# Designing a minibinder against a Clostridium BIG2 domain-containing protein

The target is a BIG2 domain-containing protein from Clostridium.

Target sequence: MDISFYSGDSRNLVISVTDENNNAINLNSATIKWVLIDNKDSAILSKEVGNGIKITNPTSGQFTISVLAQDTKNLEGNYKHMARVTTSSGESSIVLTGSINIMKSLI

Starting binder: ELTLEGSAERVGDKLRFSLQLYFEDDDGEDRLYFKSVEVPAADEARSITLSITLPDGTVYTMPVLYPADDN

Predicted complex (target, then binder):
């Protein structure tokens, strides 16, 4: 799962999560964390509900990660990213894994 | 451009099969859809076909293998 953009771009990652029966996972009162991970497995950028993550449609299992221009303006290269959802019942799982390639912007 | 990616991993005494769908929509937003299924772990190879249905009714389907084909 490869996402590409230029350093200093702003992006919204809109994630929808369903169970095995195509029913949306209810995100009301869920906690969500997202990290951008460098090649040393260090989280270099972290987002969470209330700080960079909004549960945009909780009954549809949808949340949005806001990646700001200032978050990426000094980044270049290939990164991994992950998101974890913990529901109000305490069920916790990784719901997103992938690679983000950030190309260096000269402007 | 649309990408569809399946994966499977062992999580404790279960196998977790996952399917992710990614595309950039017409408004320039990155859209990701995720589904997973857990089944009891077994000694033999497993294949589970997963699908993701978009809001417009379009269905994307992929068989997901455990252990993954690493050739």
């Amino acid at each position: 799962m490869d996402i590409s953009f230029y350093s200093g771009d702003s992006r919204n990652l809109v994630i929808s999560v369903t169970d095995e029966n195509n029913n949306a996972i209810n995100l009301n009162s869920a906690t969500i964390k997202w990290v951008l991970i460098d090649n040393k497995d260090s989280a270099i950028l972290s987002k969470e509900v209330g700080n960079g993550i909004k549960i945009t449609n909780p009954t549809s299992g949808q949340f949005t990660i806001s990646v700001l221009a200032q978050d990426t303006k000094n980044l270049e290269g290939n990164y991994k990213h992950m998101a974890r959802v913990t529901t109000s019942s305490g069920e916790s799982s990784i719901v997103l894994t992938g690679s983000i390639n950030i190309m260096k912007s000269l402007i | 451009e649309l990408t569809l990616e399946g994966s499977a991993e062992r999580v404790g005494d279960k196998l977790r099969f996952s399917l992710q769908l990614y595309f950039e929509d017409d408004d320039g937003e990155d859209r990701l859809y995720f589904k997973s299924v857990e089944v009891p772990a077994a000694d033999e190879a497993r294949s589970i076909t997963l699908s993701i249905t978009l809001p417009d009714g379009t269905v994307y389907t992929m068989p997901v293998l455990y252990p993954a084909d690493d050739n």

All structures and outcomes here are computed predictions, with no experimental confirmation.

Round 1. Our model suggests that the binder substitutions F34→L and S36→R leave recognition of the target about the same. Leucine keeps the backbone hydrogen bonds to target S16 and T18 and trades packing against V95 for I15, V17 and L96, while arginine adds hydrogen bonds to target S93 and I94. The new contacts bring no clear benefit, so the starting design remains the running best.

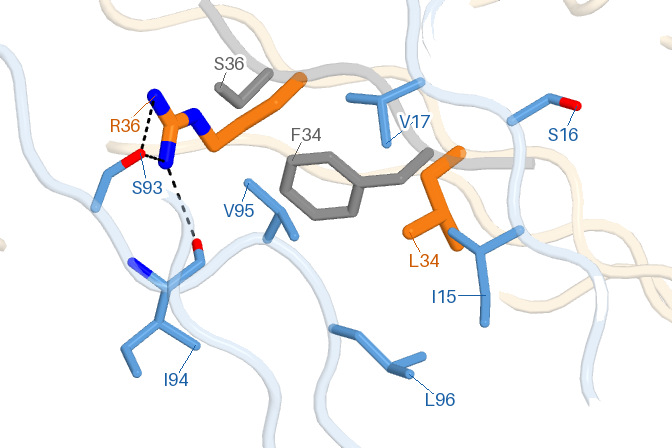
F34→L and S36→R near target I15, V17 and S93 to L96, with old side chains gray, new ones orange and target residues blue. Each close-up shows one of several predicted models, with close polar atoms joined by dashes; a bond that most other predictions lack is treated as absent in the text.

Round 2. Y22→E with F34→W is a large predicted loss for binding. Binder Y22 had rested against target M1 and I3, and F34 against V95, but this variant cannot be placed reliably. Either a charge beside hydrophobic residues or an oversized ring could be responsible.

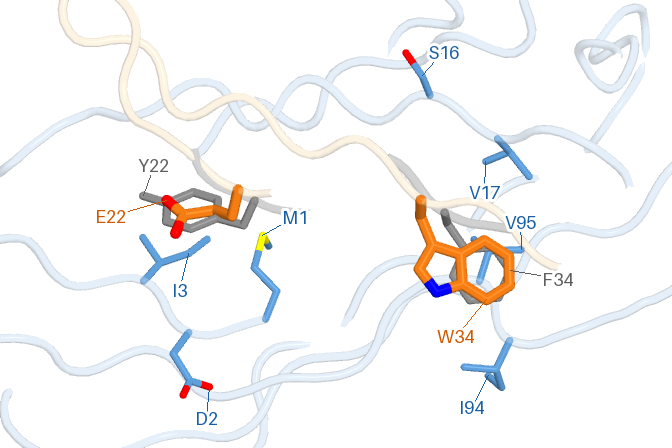
Y22→E and F34→W with target M1, I3, V17 and V95.

Round 3. Two changes are made to the binder: F34→K and Y66→F. The computed outcome for binding is a steep decline, with no dependable bound arrangement. Binder Y66 had no lasting target contact, so suspicion falls on the lysine, which puts a charge where a ring met the target's hydrophobic V95.

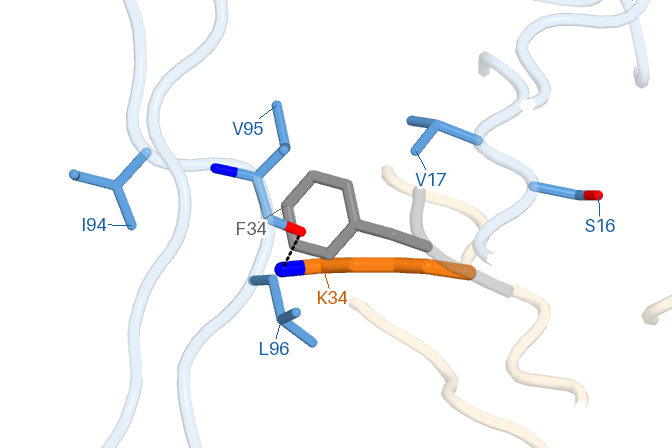
F34→K beside target V17, V95 and L96.

Round 4. Here's what E5→T and E29→N do to this binder: they raise predicted affinity. Binder N29 keeps its predecessor's contact with target V14 and adds a hydrogen bond to N12, while binder D30 gains contact with target I3. Position 5 loses its hydrogen bond to the target's M1 backbone. The new amide is a plausible source of the gain, though neither substitution is tested alone. Both enter the running best.

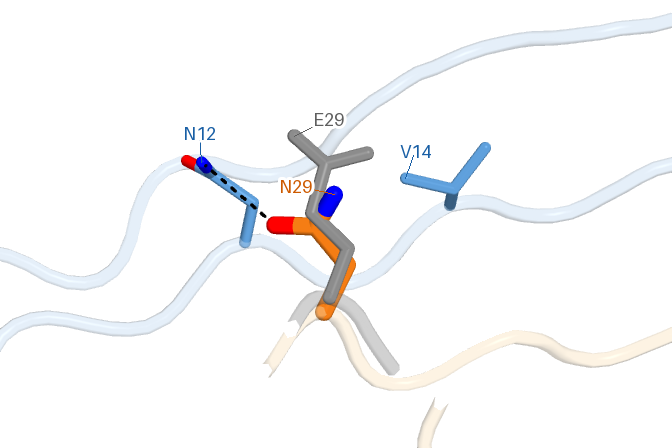
E29→N beside target N12 and V14.

Round 5. Carrying L32→T and F34→T, the binder is expected to attach more firmly. Both positions keep the backbone hydrogen bonds that pair the binder's third strand with target V14, S16 and T18. Side chain 32 shifts from target I15 to L96. Binder T34 still touches target V95, now also reaches V17, and hydrogen-bonds to the V95 backbone. Threonine favors strands and offers both a methyl and a hydroxyl, which may suit this spot. Both substitutions are kept.

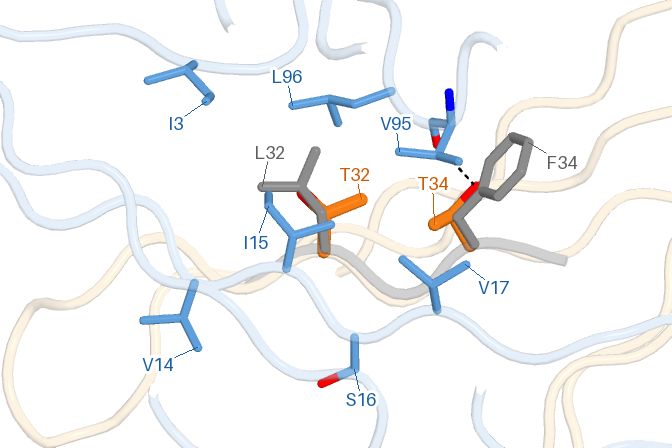
L32→T and F34→T among target I15, V17, V95 and L96.

Round 6. Our model suggests that Y22→F and S51→A severely hinder recognition. Binder F22 retains target I3 and also meets M1, while position 51 only grazes target N22 before and after. Each substitution removes a hydroxyl, but the contacts do not explain the drop.

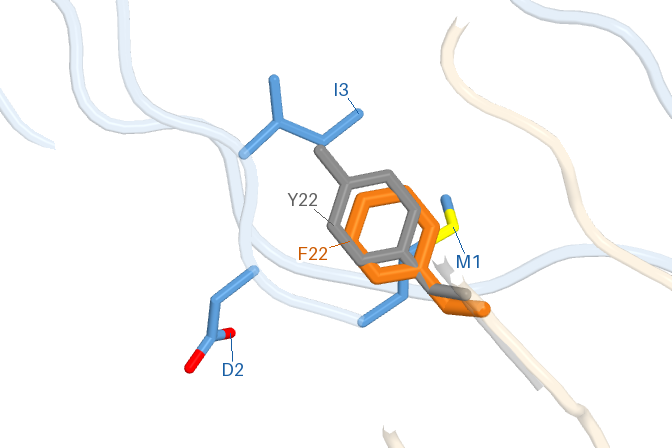
Y22→F beside target M1, D2 and I3.

Round 7. N29→R with K35→R is a major loss for modelled binding. The old side chains made hydrogen bonds to target N12 and N22 respectively, and the variant has no trustworthy placement. Bulkier arginines may fit these polar contacts poorly, though either one could be at fault.

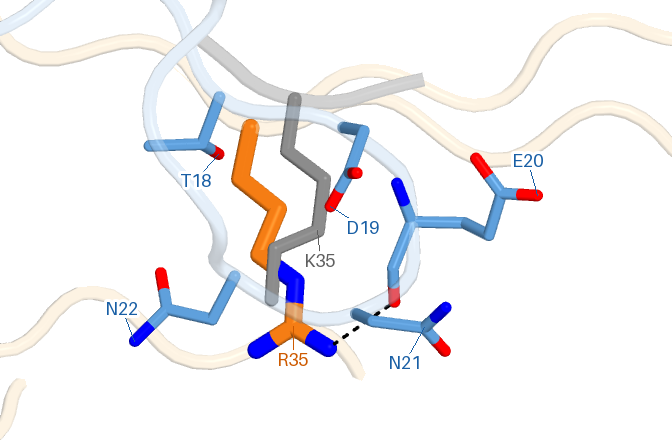
K35→R near target T18 and the loop from D19 to N22.

Round 8. The binder receives R16→K and R31→E. The predicted outcome is a sharp decline in binding, and no convincing complex emerges. Binder R16 had only brushed target S93 and I94, whereas R31 lay against V14. Reversing the charge on the pairing strand is the more drastic change and the likelier cause.

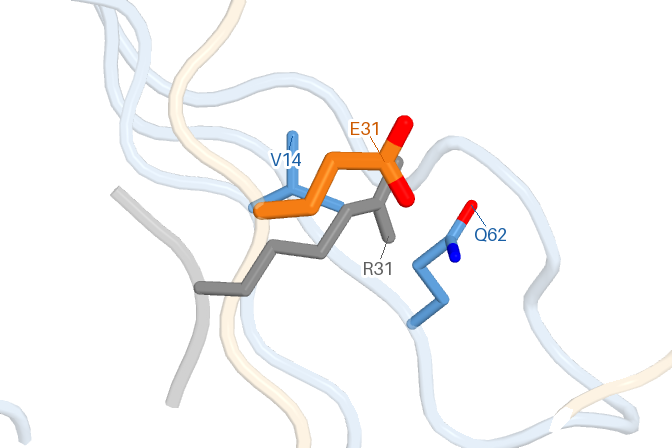
R31→E with target V14 and Q62.

Round 9. Here's what R16→K and T32→I do: they raise computed affinity. Binder K16 forms a hydrogen bond to the target's I94 backbone. Binder I32 touches both target I15 and L96, where threonine reached only L96. Isoleucine keeps threonine's strand-friendly branching and adds nonpolar surface, which probably suits this hydrophobic patch. Both join the running best, and lysine's presence here points further toward R31→E as the problem in round 8.

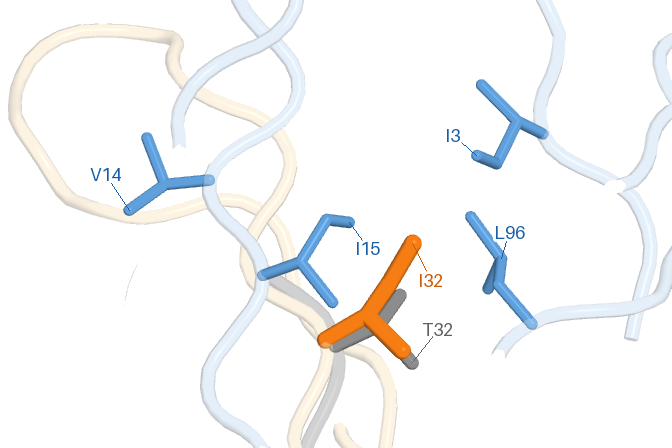
T32→I among target I3, V14, I15 and L96.

Round 10. Carrying T3→L and Y33→D, the binder is predicted to attach far less firmly. Position 3 makes no stable contact either way, but aspartate scarcely reaches target S16, which the tyrosine had covered. A salt bridge from binder E24 to target R11 also disappears. Losing the ring may matter, as may aspartate's poor fit in strands.

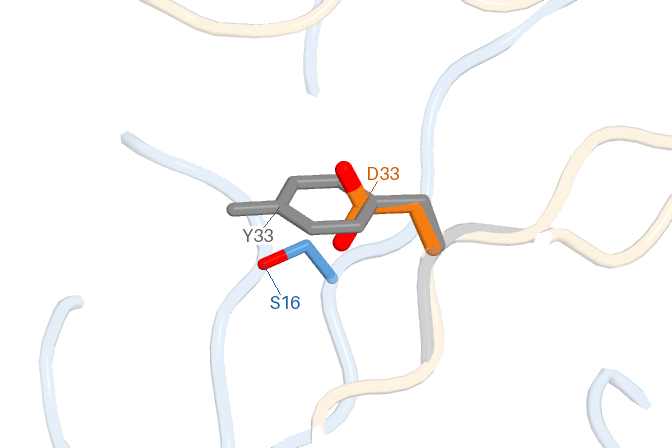
Y33→D beside target S16.

Round 11. Our model suggests that D30→E and R31→Y hinder recognition. Binder E30 keeps the salt bridge to target R11, and Y31 still meets V14. Nearby, binder G28 gains backbone pairing with target N12, but binder E24 loses target R11 and binder N29 loses target V14. The replacements seem to preserve their own contacts while unsettling their neighbors'.

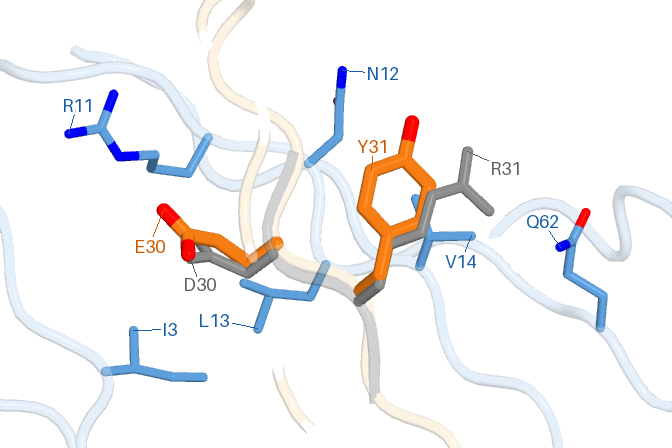
D30→E and R31→Y with target I3 and R11 to V14.

Round 12. T3→E with V37→K is roughly binding-neutral in the prediction. Binder E3 gains contact with target M1 and a hydrogen bond to the D2 backbone, but D2's nearby negative charge may cancel the benefit. Binder K37 leans on target E20 as valine did. Neither substitution is kept.

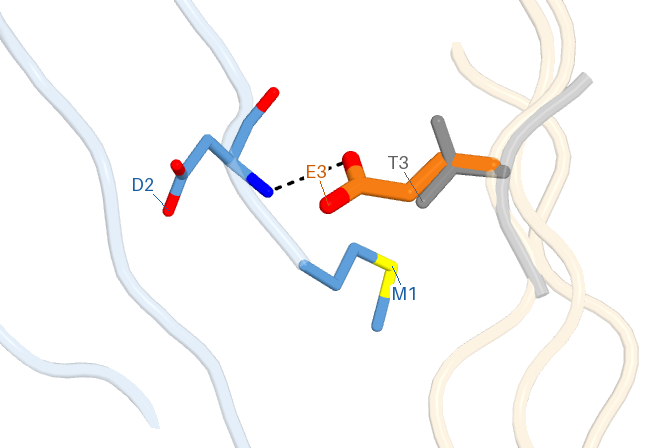
T3→E beside target M1 and D2.

Round 13. The binder is changed by Q20→L and D30→N. The modelled outcome for binding is a large decline. Leucine cannot make glutamine's hydrogen bond to the target's T97 backbone. Asparagine preserves the strand pairing, but swaps the salt bridge with target R11 for a hydrogen bond and loses target I3. Both substitutions weaken polar interactions, so both may contribute.

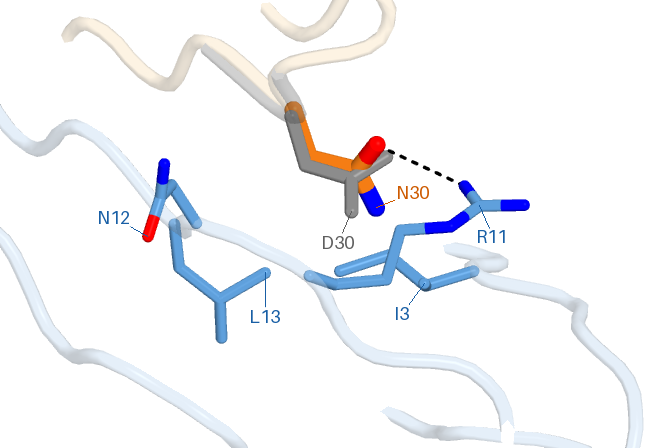
D30→N among target I3, R11, N12 and L13.

Round 14. Here's what R31→E and T34→E do to the binder: they lower expected affinity. Position 31 still touches target V14, but binder E34 gives up threonine's contact with target V17 and its hydrogen bond to V95. Those losses could explain the result, as could added negative charge facing an already acidic target.

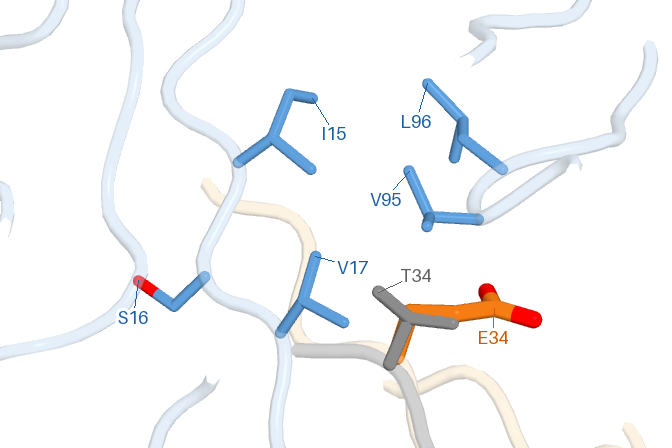
T34→E beside target V17, V95 and L96.

Round 15. With N29→L and I32→M, the binder is predicted to hold the target less firmly. Leucine drops the hydrogen bond to target N12. Methionine reaches target I3 and H81 as well as I15 and L96, while binder D30 loses its own contact with I3. The wider reach apparently fails to offset the lost interactions, or the flexible side chain has a cost of its own.

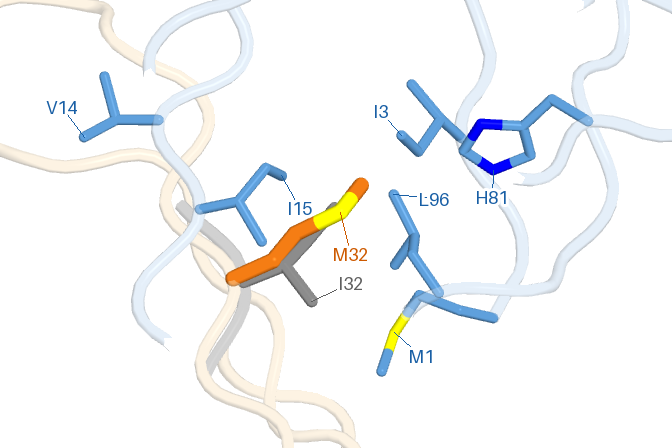
I32→M among target I3, I15, H81 and L96.

Round 16. Our model suggests that D30→K and K35→Y greatly hinder recognition, leaving the binder's position uncertain. Lysine puts a positive charge where aspartate paired with target R11, making repulsion a likely factor. Tyrosine also replaces the lysine that hydrogen-bonded to target N22.

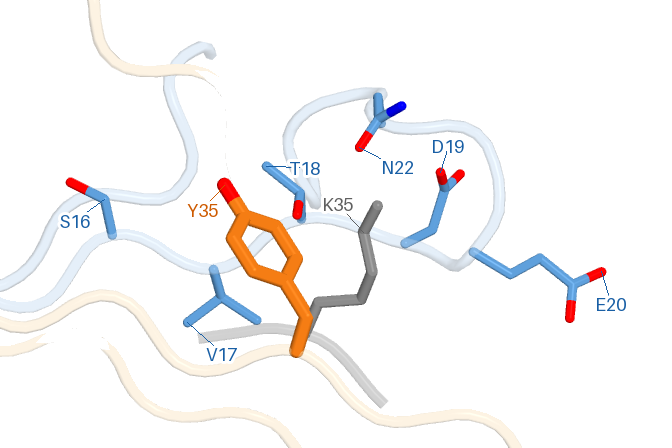
K35→Y, laid onto the earlier design's pose, near target T18, D19, E20 and N22.

The overall best is the design from round 9, carrying E5→T, R16→K, E29→N, L32→I and F34→T. Its predicted binding is far better than the starting binder's, and its interface is modelled with confidence. In this complex, binder T5 makes the hydrogen bond to the target's M1 backbone that was missing in round 4.

Final binder: ELTLTGSAERVGDKLKFSLQLYFEDDDGNDRIYTKSVEVPAADEARSITLSITLPDGTVYTMPVLYPADDN

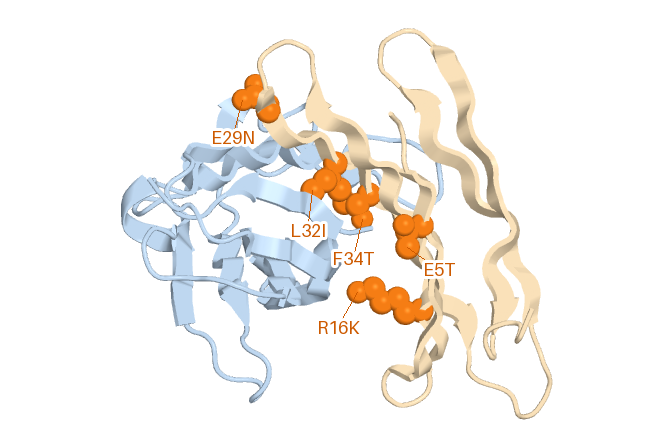
The final complex, with the target pale blue, the binder pale orange and side chains that differ from the start as orange spheres.

The predictions favor a binder whose positions 30, 32 and 34 pair backbone to backbone with the target strand from N12 to T18. Because substitutions come in pairs, individual preferences are inferences. Position 30 does best with aspartate facing target R11, position 32 with a branched hydrophobic isoleucine against target I15 and L96, and position 34 with a compact threonine that both packs and hydrogen-bonds at target V95.

Around that core, the favored design has hydrogen bonds from binder K16, Q20, N29 and K35 to target I94, T97, N12 and N22 respectively. It also keeps binder Y22, R31 and Y33, and the salt bridge from binder E24 to target R11. The predictions argue against removing the negative charge at binder position 30, placing acids at 22, 31 or 33, putting a charge or tryptophan at 34, and trading the amides at 20 and 29 for leucine.